Side-chain swaps in an antibody Fv against a Holdemania protein

The target was a chorismate mutase domain-containing protein from Holdemania.

Target sequence (residues cited without a prefix): MQDSLQQAREMINEIDAQMAELFEKRMSAVRQVLAYKRKHQLPILDASREQIVIEKGCALIQDPELKPYYEELLIKQMELSRRYQQVLLETK

Starting Fv (heavy chain H: and light chain L:, each numbered sequentially): VH: QVQLQQSGPELVKPGASVKISCKASGYDFESYFMSWVKQRPGEGPEWIGRIYIGSGIISSTGKFKDKATLTADKSSNTAYIHLSSLTSEDSAVYFCARIISAPFDVYWGQGTTLTVSS VL: DIQMTQSPASLSASVGEAVTITCRLSENVGRVLAWYQQKQGKSPQLLVYRASTLAEGVPSRFSGSGSGTQFSLKINSLQPEDFGTYYCQHYVNAPWTFGGGTKLEIK

Predicted complex (target, then binder):
């Protein structure tokens, strides 16, 4: 019992480290998106693109129990990406 | 207390458009999706689509993509469905619902009856 | 899109009897399925979510079961207030779909 719990927590810790690395890479790409939007005078929010991201992201999840949870993660992630872009606009 | 109050019944002619409202209270309107559901007499409910109020993200079925437009007014806590090019097939009760999927929960409006008649 | 088939489409039963309604789906939804009761002229009322969890205030004579592509709603010892129409619904991801319904009438 305790060995299986410890093994699960060790796996989660390893995955969390990978997720943090991927989050930084994703936010680097978000900065590139913002640079393009500034150059072409486009708004931060692209509702049609965000719908596509949700649809494609949820399709990657094979366990149906997890799809609703992953959807909420994607919504929050896109909200934070927009907040980050807004902060960057304000700091020139 | 979550409450969803919909606008009253509509009687319209074929080819017209209609806008049905759903006023929300008792929760943070911007933090949730609002869903719309159609139910014809004697039939099961049919999900039309939803809008995430905070960002305007819309998901809808292909069947309704050109029929229904979902919008919201954050300042009045009101969601809307706009139905265009009406035919008798659009006669139904339309519900708004706050549907949360993780974990699941649902609150329904009282429904709005739309009758399309020549 | 996930196709949903309810059976039976209609059902007559007496107060005190037990009934079972089934829902079959074209795709595996795990346990991500809800059941509703609807009275004529009213909005649907949630009975069960996540296949078997009773919603707040729902009597214990209701029970849900199943996973994957086949689910059941059982009502033990029917009461007069249980007559109406029952729907299943998956909520895996958009588009969400409902079953066609089972009308439960008093015999």
């Amino acid at each position: 019992m305790q060995d299986s719990l410890q093994q699960a927590r060790e796996m989660i810790n390893e995955i969390d480290a990978q997720m943090a690395e991927l989050f930084e890479k994703r936010m680097s790409a978000v900065r590139q998106v913002l640079a393009y939007k500034r150059k072409h005078q486009l708004p931060i929010l692209d509702a049609s693109r965000e719908q596509i991201v949700i649809e494609k992201g949820c399709a990657l999840i094979q366990d149906p129990e997890l799809k609703p949870y992953y959807e909420e993660l994607l919504i929050k992630q896109m909200e934070l990406s927009r907040r980050y872009q807004q902060v960057l606009l304000e700091t020139k | 207390q979550v409450q969803l109050q919909q606008s009253g019944p509509e009687l319209v002619k074929p080819g017209a458009s209609v806008k049905i409202s759903c006023k929300a209270s008792g929760y943070d309107f911007e933090s949730y999706f609002m869903s719309w559901v159609k139910q014809r007499p004697g039939e099961g409910p049919e999900w039309i689509g939803r809008i995430y109020i905070g960002s305007g993200i819309i998901s809808s079925t292909g069947k309704f993509k050109d029929k229904a437009t979902l919008t919201a007014d954050k300042s009045s806590n009101t969601a809307y469905i706009h139905l265009s090019s009406l035919t008798s097939e659009d006669s139904a009760v339309y519900f708004c619902a706050r549907i949360i999927s993780a974990p699941f929960d649902v609150y329904w409006g009282q429904g709005t009856t739309l009758t399309v008649s020549s | 899109d996930i196709q949903m088939t309810q059976s039976p489409a209609s059902l007559s039963a007496s107060v005190g009897e037990a009934v079972t309604i089934t829902c079959r789906l074209s795709e595996n939804v795990g346990r991500v399925l809800a059941w509703y009761q609807q009275k004529q002229g009213k909005s649907p009322q949630l009975l069960v979510y996540r296949a078997s969890t009773l919603a707040e205030g729902v009597p214990s004579r209701f029970s849900g079961s199943g996973s994957g592509t086949q689910f059941s709603l059982k009502i033990n010892s029917l009461q007069p207030e249980d007559f109406g129409t029952y729907y299943c619904q998956h909520y895996v991801n958009a588009p969400w779909t409902f079953g066609g319904g089972t009308k439960l009438e008093i015999k």

All structures and outcomes here were computed, and none was confirmed by experiment.

Trial 1. H:G54E in CDR-H2 was paired with H:I100K in CDR-H3. The glycine had made no steady contact, and the isoleucine had grazed target E72. The swaps were predicted to tighten the binder's hold relative to the start. H:E54 formed a salt bridge with R82 and lay against E79 despite their like charges, H:K100 still only grazed E72, and H:S59 settled against Q51. The new bridge was a plausible cause, though neither swap was tested alone. Both were carried forward as the running best.

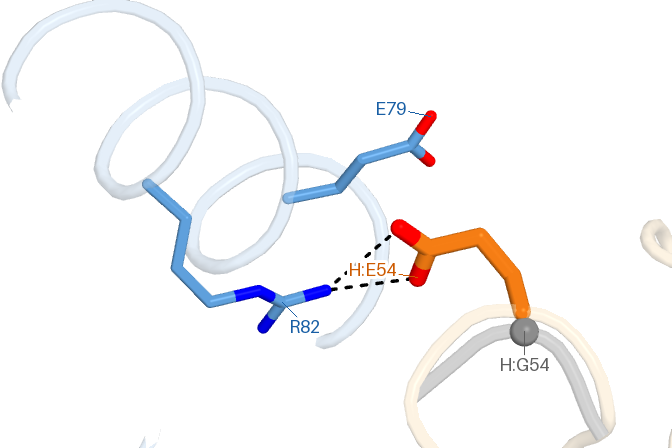
H:G54E beside target E79 and R82, with the old side chain in gray, the new one in orange and target residues in blue. Only one of the repeated predictions is pictured each time, with dashes for its possible hydrogen bonds; the text counts only contacts that most of the models share.

Trial 2. H:R50K replaced the CDR-H2 arginine that formed a salt bridge with target E71. Modelled engagement fell far below the running best, and the swap was dropped. The binder could no longer be placed reliably on the target. Since lysine kept the positive charge, the site probably needed arginine's longer reach or its flat, hydrogen-bonding guanidinium group.

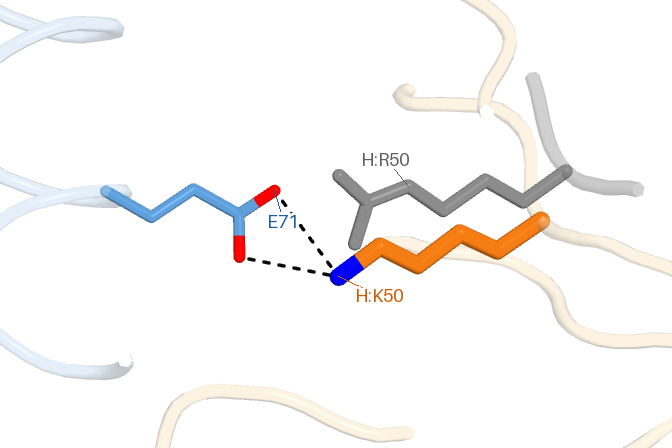
H:R50K beside target E71.

Trial 3. H:R50K was combined with H:I57L, also in CDR-H2. The arginine had paired with E71, and the isoleucine had rested on target E50, Q51 and I54. Much weaker binding was computed, and neither swap was kept. No dependable pose emerged. H:R50K had done as much alone, so little could be learned about the leucine.

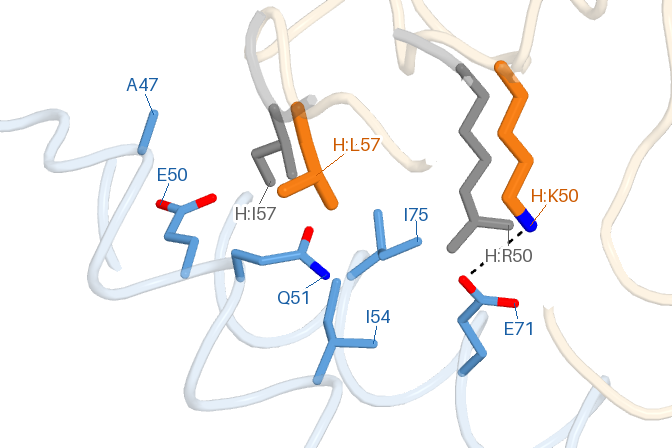
H:R50K and H:I57L near target E50, Q51, I54 and E71.

Trial 4. H:Y52F removed the hydroxyl from a CDR-H2 ring that lay against target I75. The binder was expected to bind about as tightly as before, and the running best stood. Phenylalanine kept the I75 contact, suggesting that the ring did the work against this nonpolar side chain. Elsewhere, L:R31 stopped packing against E65, at no evident cost.

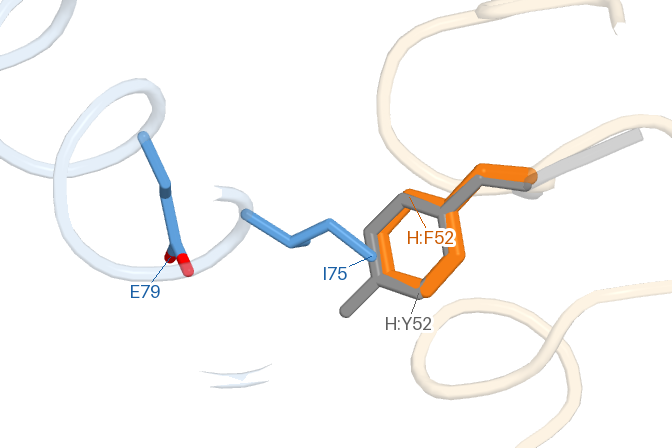
H:Y52F beside target I75 and E79.

Trial 5. H:S59G in CDR-H2 came with L:N28D in CDR-L1. The serine had leaned on target Q51, and the asparagine had brushed P64. The variant was predicted to bind about as well as the running best and was not adopted. H:G59 only skimmed Q51, L:D28 remained marginal at P64, and L:R31 again lost its packing on E65. Neither swapped position seemed to bear much load.

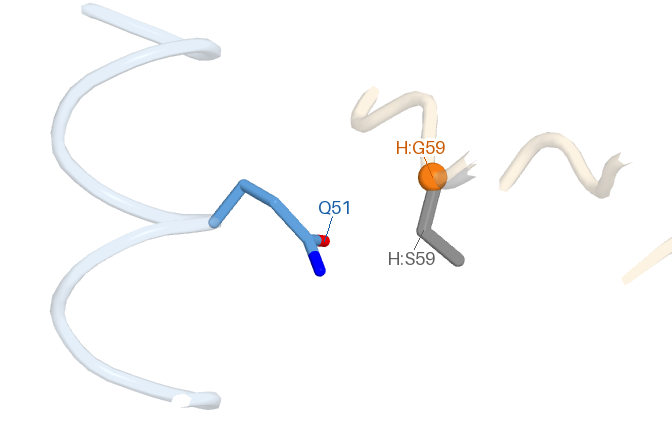
H:S59G beside target Q51.

Trial 6. L:W96Y reduced the size of a CDR-L3 aromatic that had no steady target contact. In the prediction it outperformed the running best and took its place. The tyrosine just reached E71, while H:S59 eased away from Q51. These small changes did not explain the gain well. A smaller side chain may have left more room around E71 and its partner H:R50.

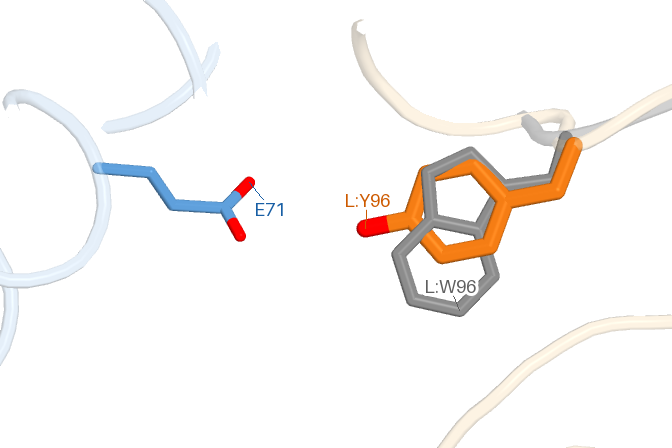
L:W96Y beside target E71.

Trial 7. H:E54G restored the original glycine, alongside H:I57L. The glutamate had bridged to target R82 near E79, and the isoleucine had covered E50, Q51 and I54. The predicted hold became looser, so both swaps were discarded. Leucine kept the isoleucine's partners, but glycine made no steady contact, and L:R31 lost its packing on E65. Losing the R82 bridge was the likeliest reason, consistent with trial 1, although a poorer leucine fit could not be excluded.

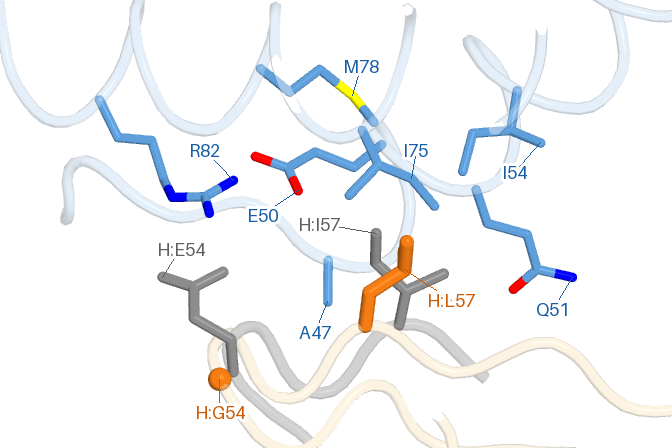
H:E54G and H:I57L near target E50, Q51, I54 and R82.

Trial 8. H:Y52A was made with H:S101L in CDR-H3. The tyrosine had packed against target I75 and the serine against P68. Computed engagement was greatly reduced, and the running best stood. Alanine scarcely reached I75, while H:L101 lay against E71 and E72, with a backbone hydrogen bond to E72. H:F33 gained contact with E72 and H:S55 with E79, but H:E54 traded R82 for R83, and H:I57 left Q51 and I54. The binder appeared to have shifted, whether from the missing ring, the bulkier leucine or both.

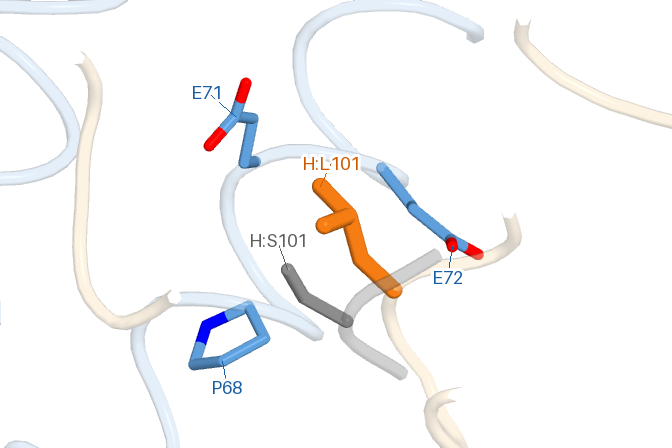
H:S101L beside target P68, E71 and E72.

Trial 9. L:Y91W enlarged a CDR-L3 residue that had only brushed target P68. Weaker binding was computed, and the swap was set aside. Tryptophan made no better contact with P68, and H:S101 lost its own packing there. The larger ring may have crowded the neighbouring CDR-H3 loop.

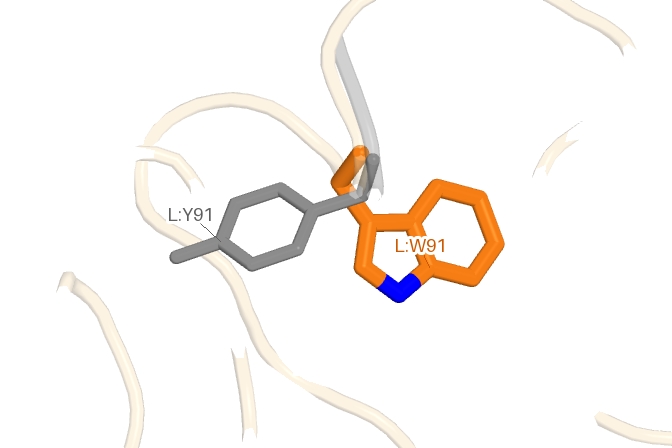
L:Y91W, with no target residue close enough to be drawn.

Trial 10. H:S55A in CDR-H2 was joined by L:Y96L. The serine had lightly touched target L45, A47, E50 and R82, and the tyrosine had grazed E71. The binder was expected to bind more tightly, and this variant became the running best. Alanine kept the same faint contacts, leucine made no steady one, and L:R31 gave up its packing on E65. H:K100, however, now formed a salt bridge with E72. That indirect change may have driven the gain, but neither swap could be credited separately.

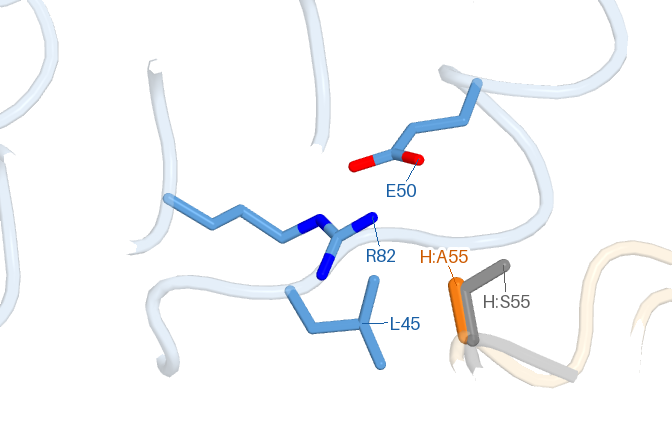
H:S55A beside target L45, E50 and R82.

Trial 11. H:R50Y and H:S59A replaced the arginine paired with target E71 and a serine at the fringe of Q51. The variant was predicted to bind far less well than the running best and was dropped. Its position on the target was uncertain. Since H:S59 had tolerated glycine earlier, suspicion fell on the tyrosine, which offered E71 no positive charge.

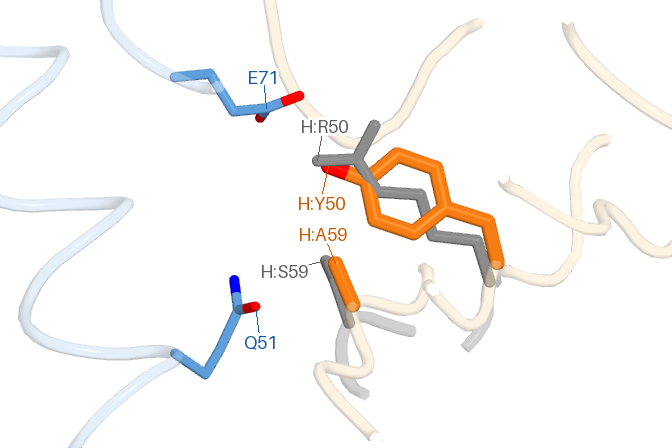
H:R50Y and H:S59A near target Q51 and E71, with the variant laid onto the earlier design's pose.

Trial 12. H:F33E in CDR-H1 accompanied H:R50F. The original phenylalanine had rested on target I75, and the arginine had bridged to E71. The pair fell far short of the running best in the prediction and was not kept. No trustworthy pose was found. The swaps removed E71's partner and put an acid where a ring had met a nonpolar surface. Either could have hurt, and the cost of H:F33E alone remained unknown.

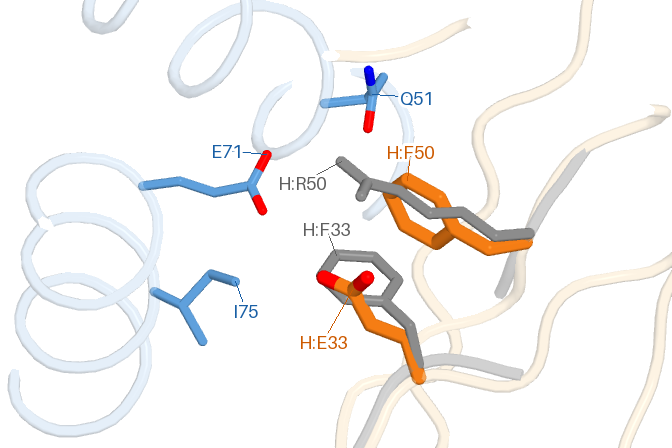
H:F33E and H:R50F near target Q51, E71 and I75, with the variant laid onto the earlier design's pose.

Trial 13. H:S101D and H:A102D placed adjacent acids in CDR-H3. Both old residues had sat against target P68, and the alanine also against Y69. The modelled hold was much looser, so the running best stayed. The binder had no well-defined placement. The aspartates were probably costly to bury against proline and tyrosine, and nearby E71 and E72 may have repelled them.

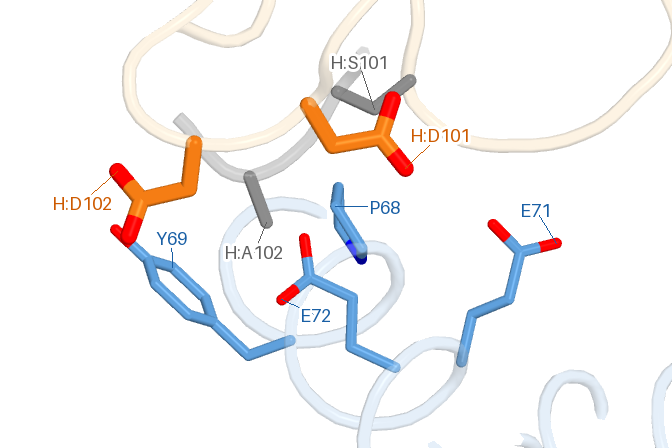
H:S101D and H:A102D near target P68, Y69, E71 and E72.

Trial 14. H:Y52F was tried on the updated running best, where the tyrosine still lay against target I75. Predicted engagement was comparable, and the tyrosine was retained. Phenylalanine again preserved the contact, so the hydroxyl looked dispensable in both backgrounds.

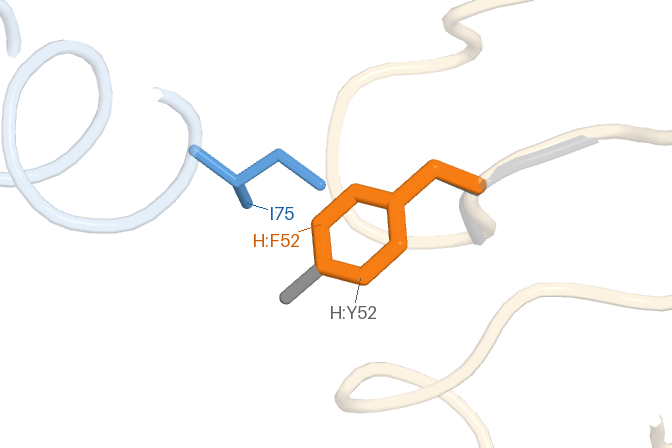
H:Y52F beside target I75.

Trial 15. H:I58T in CDR-H2 was paired with L:R31L in CDR-L1. The isoleucine had skimmed target Q51, and the arginine had made a backbone hydrogen bond to E65. Weaker binding was computed, and the swaps were dropped. Threonine still skimmed Q51, while leucine kept the hydrogen bond and added packing on E65, so the contacts did not explain the decline. Removing a positive charge near E65 was one possible cause, and a change in CDR-H2 shape another.

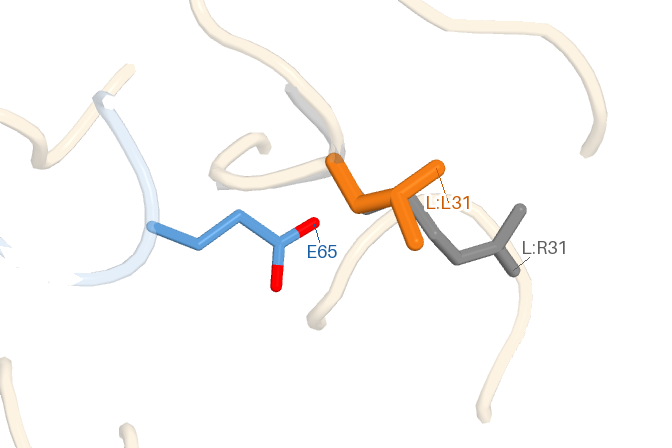
L:R31L beside target E65.

Trial 16. L:R50K replaced the CDR-L2 arginine that formed a salt bridge with target E65. The binder was expected to bind about as tightly, and the running best was unchanged. Lysine made no steady contact, but L:R31 took over the bridge. E65 seemed to accept either arginine as its partner, a backup not seen at E71.

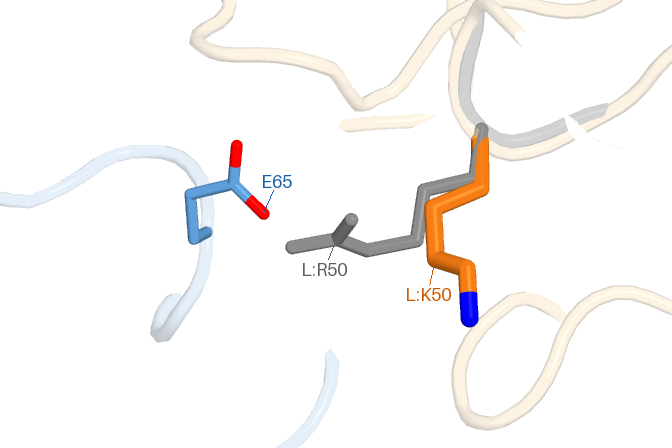
L:R50K beside target E65.

Trial 17. H:Y52S came with L:Y91F. The heavy-chain tyrosine had covered target I75, and the light-chain one had brushed P68. The variant was predicted to bind far more weakly than the running best and was discarded. H:S52 had no steady contact and H:I57 slipped off target I54, while L:F91 brushed P68 as before. As in trial 8, a small residue at H:52 coincided with disturbed packing nearby, pointing to the lost ring without isolating it.

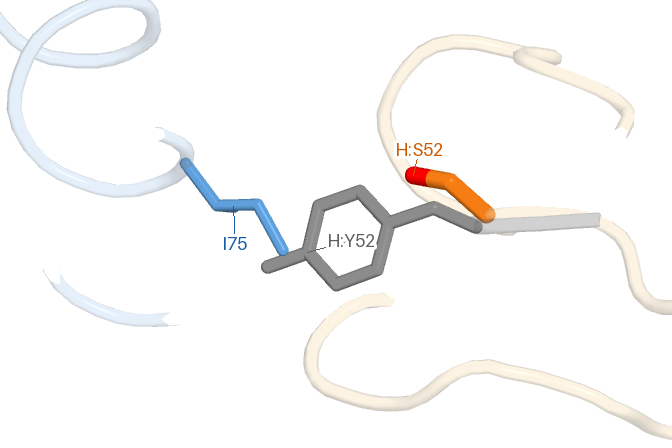
H:Y52S beside target I75.

Trial 18. H:S59Y was combined with L:V92P in CDR-L3. The serine had grazed target Q51, and the valine had packed against P64 and K67. In the prediction the pair badly underperformed the running best and was not adopted. H:Y59 lay against Q51 and E55, while L:P92 kept K67 but lost P64. Proline may have distorted its loop, or tyrosine may have been too bulky, and the trial could not separate the two.

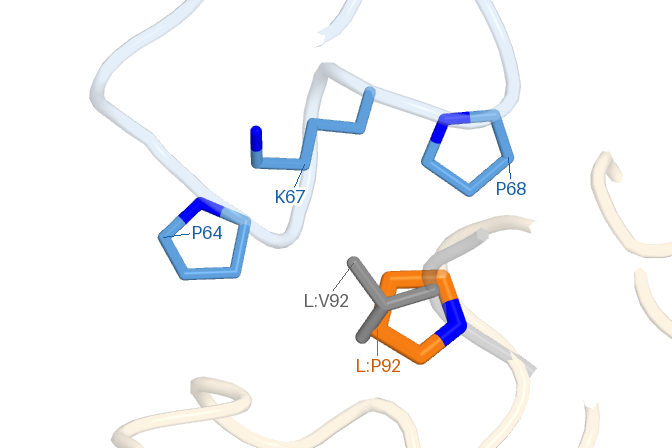
L:V92P beside target P64, K67 and P68.

The best design overall came from trial 10 and differed from the start by H:G54E, H:S55A, H:I100K and L:W96L. It was predicted to bind far better than the start, with a confidently modelled interface.

Final sequences: VH: QVQLQQSGPELVKPGASVKISCKASGYDFESYFMSWVKQRPGEGPEWIGRIYIEAGIISSTGKFKDKATLTADKSSNTAYIHLSSLTSEDSAVYFCARIKSAPFDVYWGQGTTLTVSS VL: DIQMTQSPASLSASVGEAVTITCRLSENVGRVLAWYQQKQGKSPQLLVYRASTLAEGVPSRFSGSGSGTQFSLKINSLQPEDFGTYYCQHYVNAPLTFGGGTKLEIK

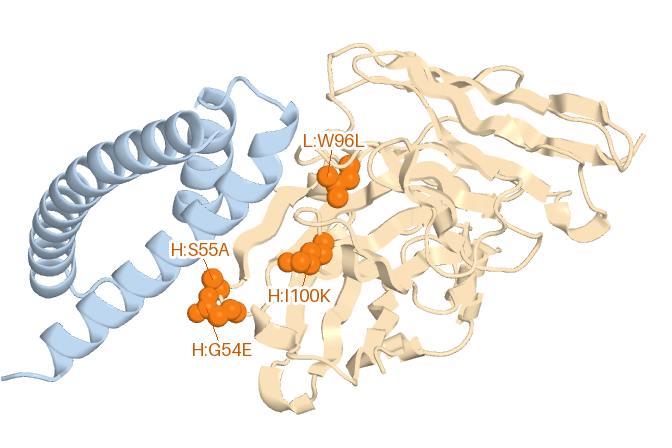
The whole final complex, with the target in pale blue, the binder in pale orange and side chains that differ from the start as orange spheres.

Against this largely helical, acid-rich site, the predictions favored complementary charges around close nonpolar packing. The clearest preference was arginine at H:50 for target E71, since every variant lacking it, even with lysine, lost a reliable pose. The best design also set lysine at H:100 against E72 and glutamate at H:54 against R82, though neither was isolated. E65 was served by L:R50, with L:R31 as a backup and L:V32 packed alongside.

For packing, the predictions favored an aromatic ring at H:52, tyrosine or phenylalanine, joining H:F33 on I75. H:I57 covered E50, Q51 and I54, the small H:S101 and H:A102 fitted against P68, with the alanine also on Y69, and L:V92 met P64 and K67. At L:96, a side chain smaller than tryptophan was preferred despite making little or no target contact.

The predictions argued against replacing H:R50, putting acids at H:101 and H:102 together, and enlarging L:Y91 to tryptophan. Less certainly, because other swaps came with them, they disfavored small residues at H:52, an acid at H:33, leucine at H:101 or L:31, tyrosine at H:59 and proline at L:92.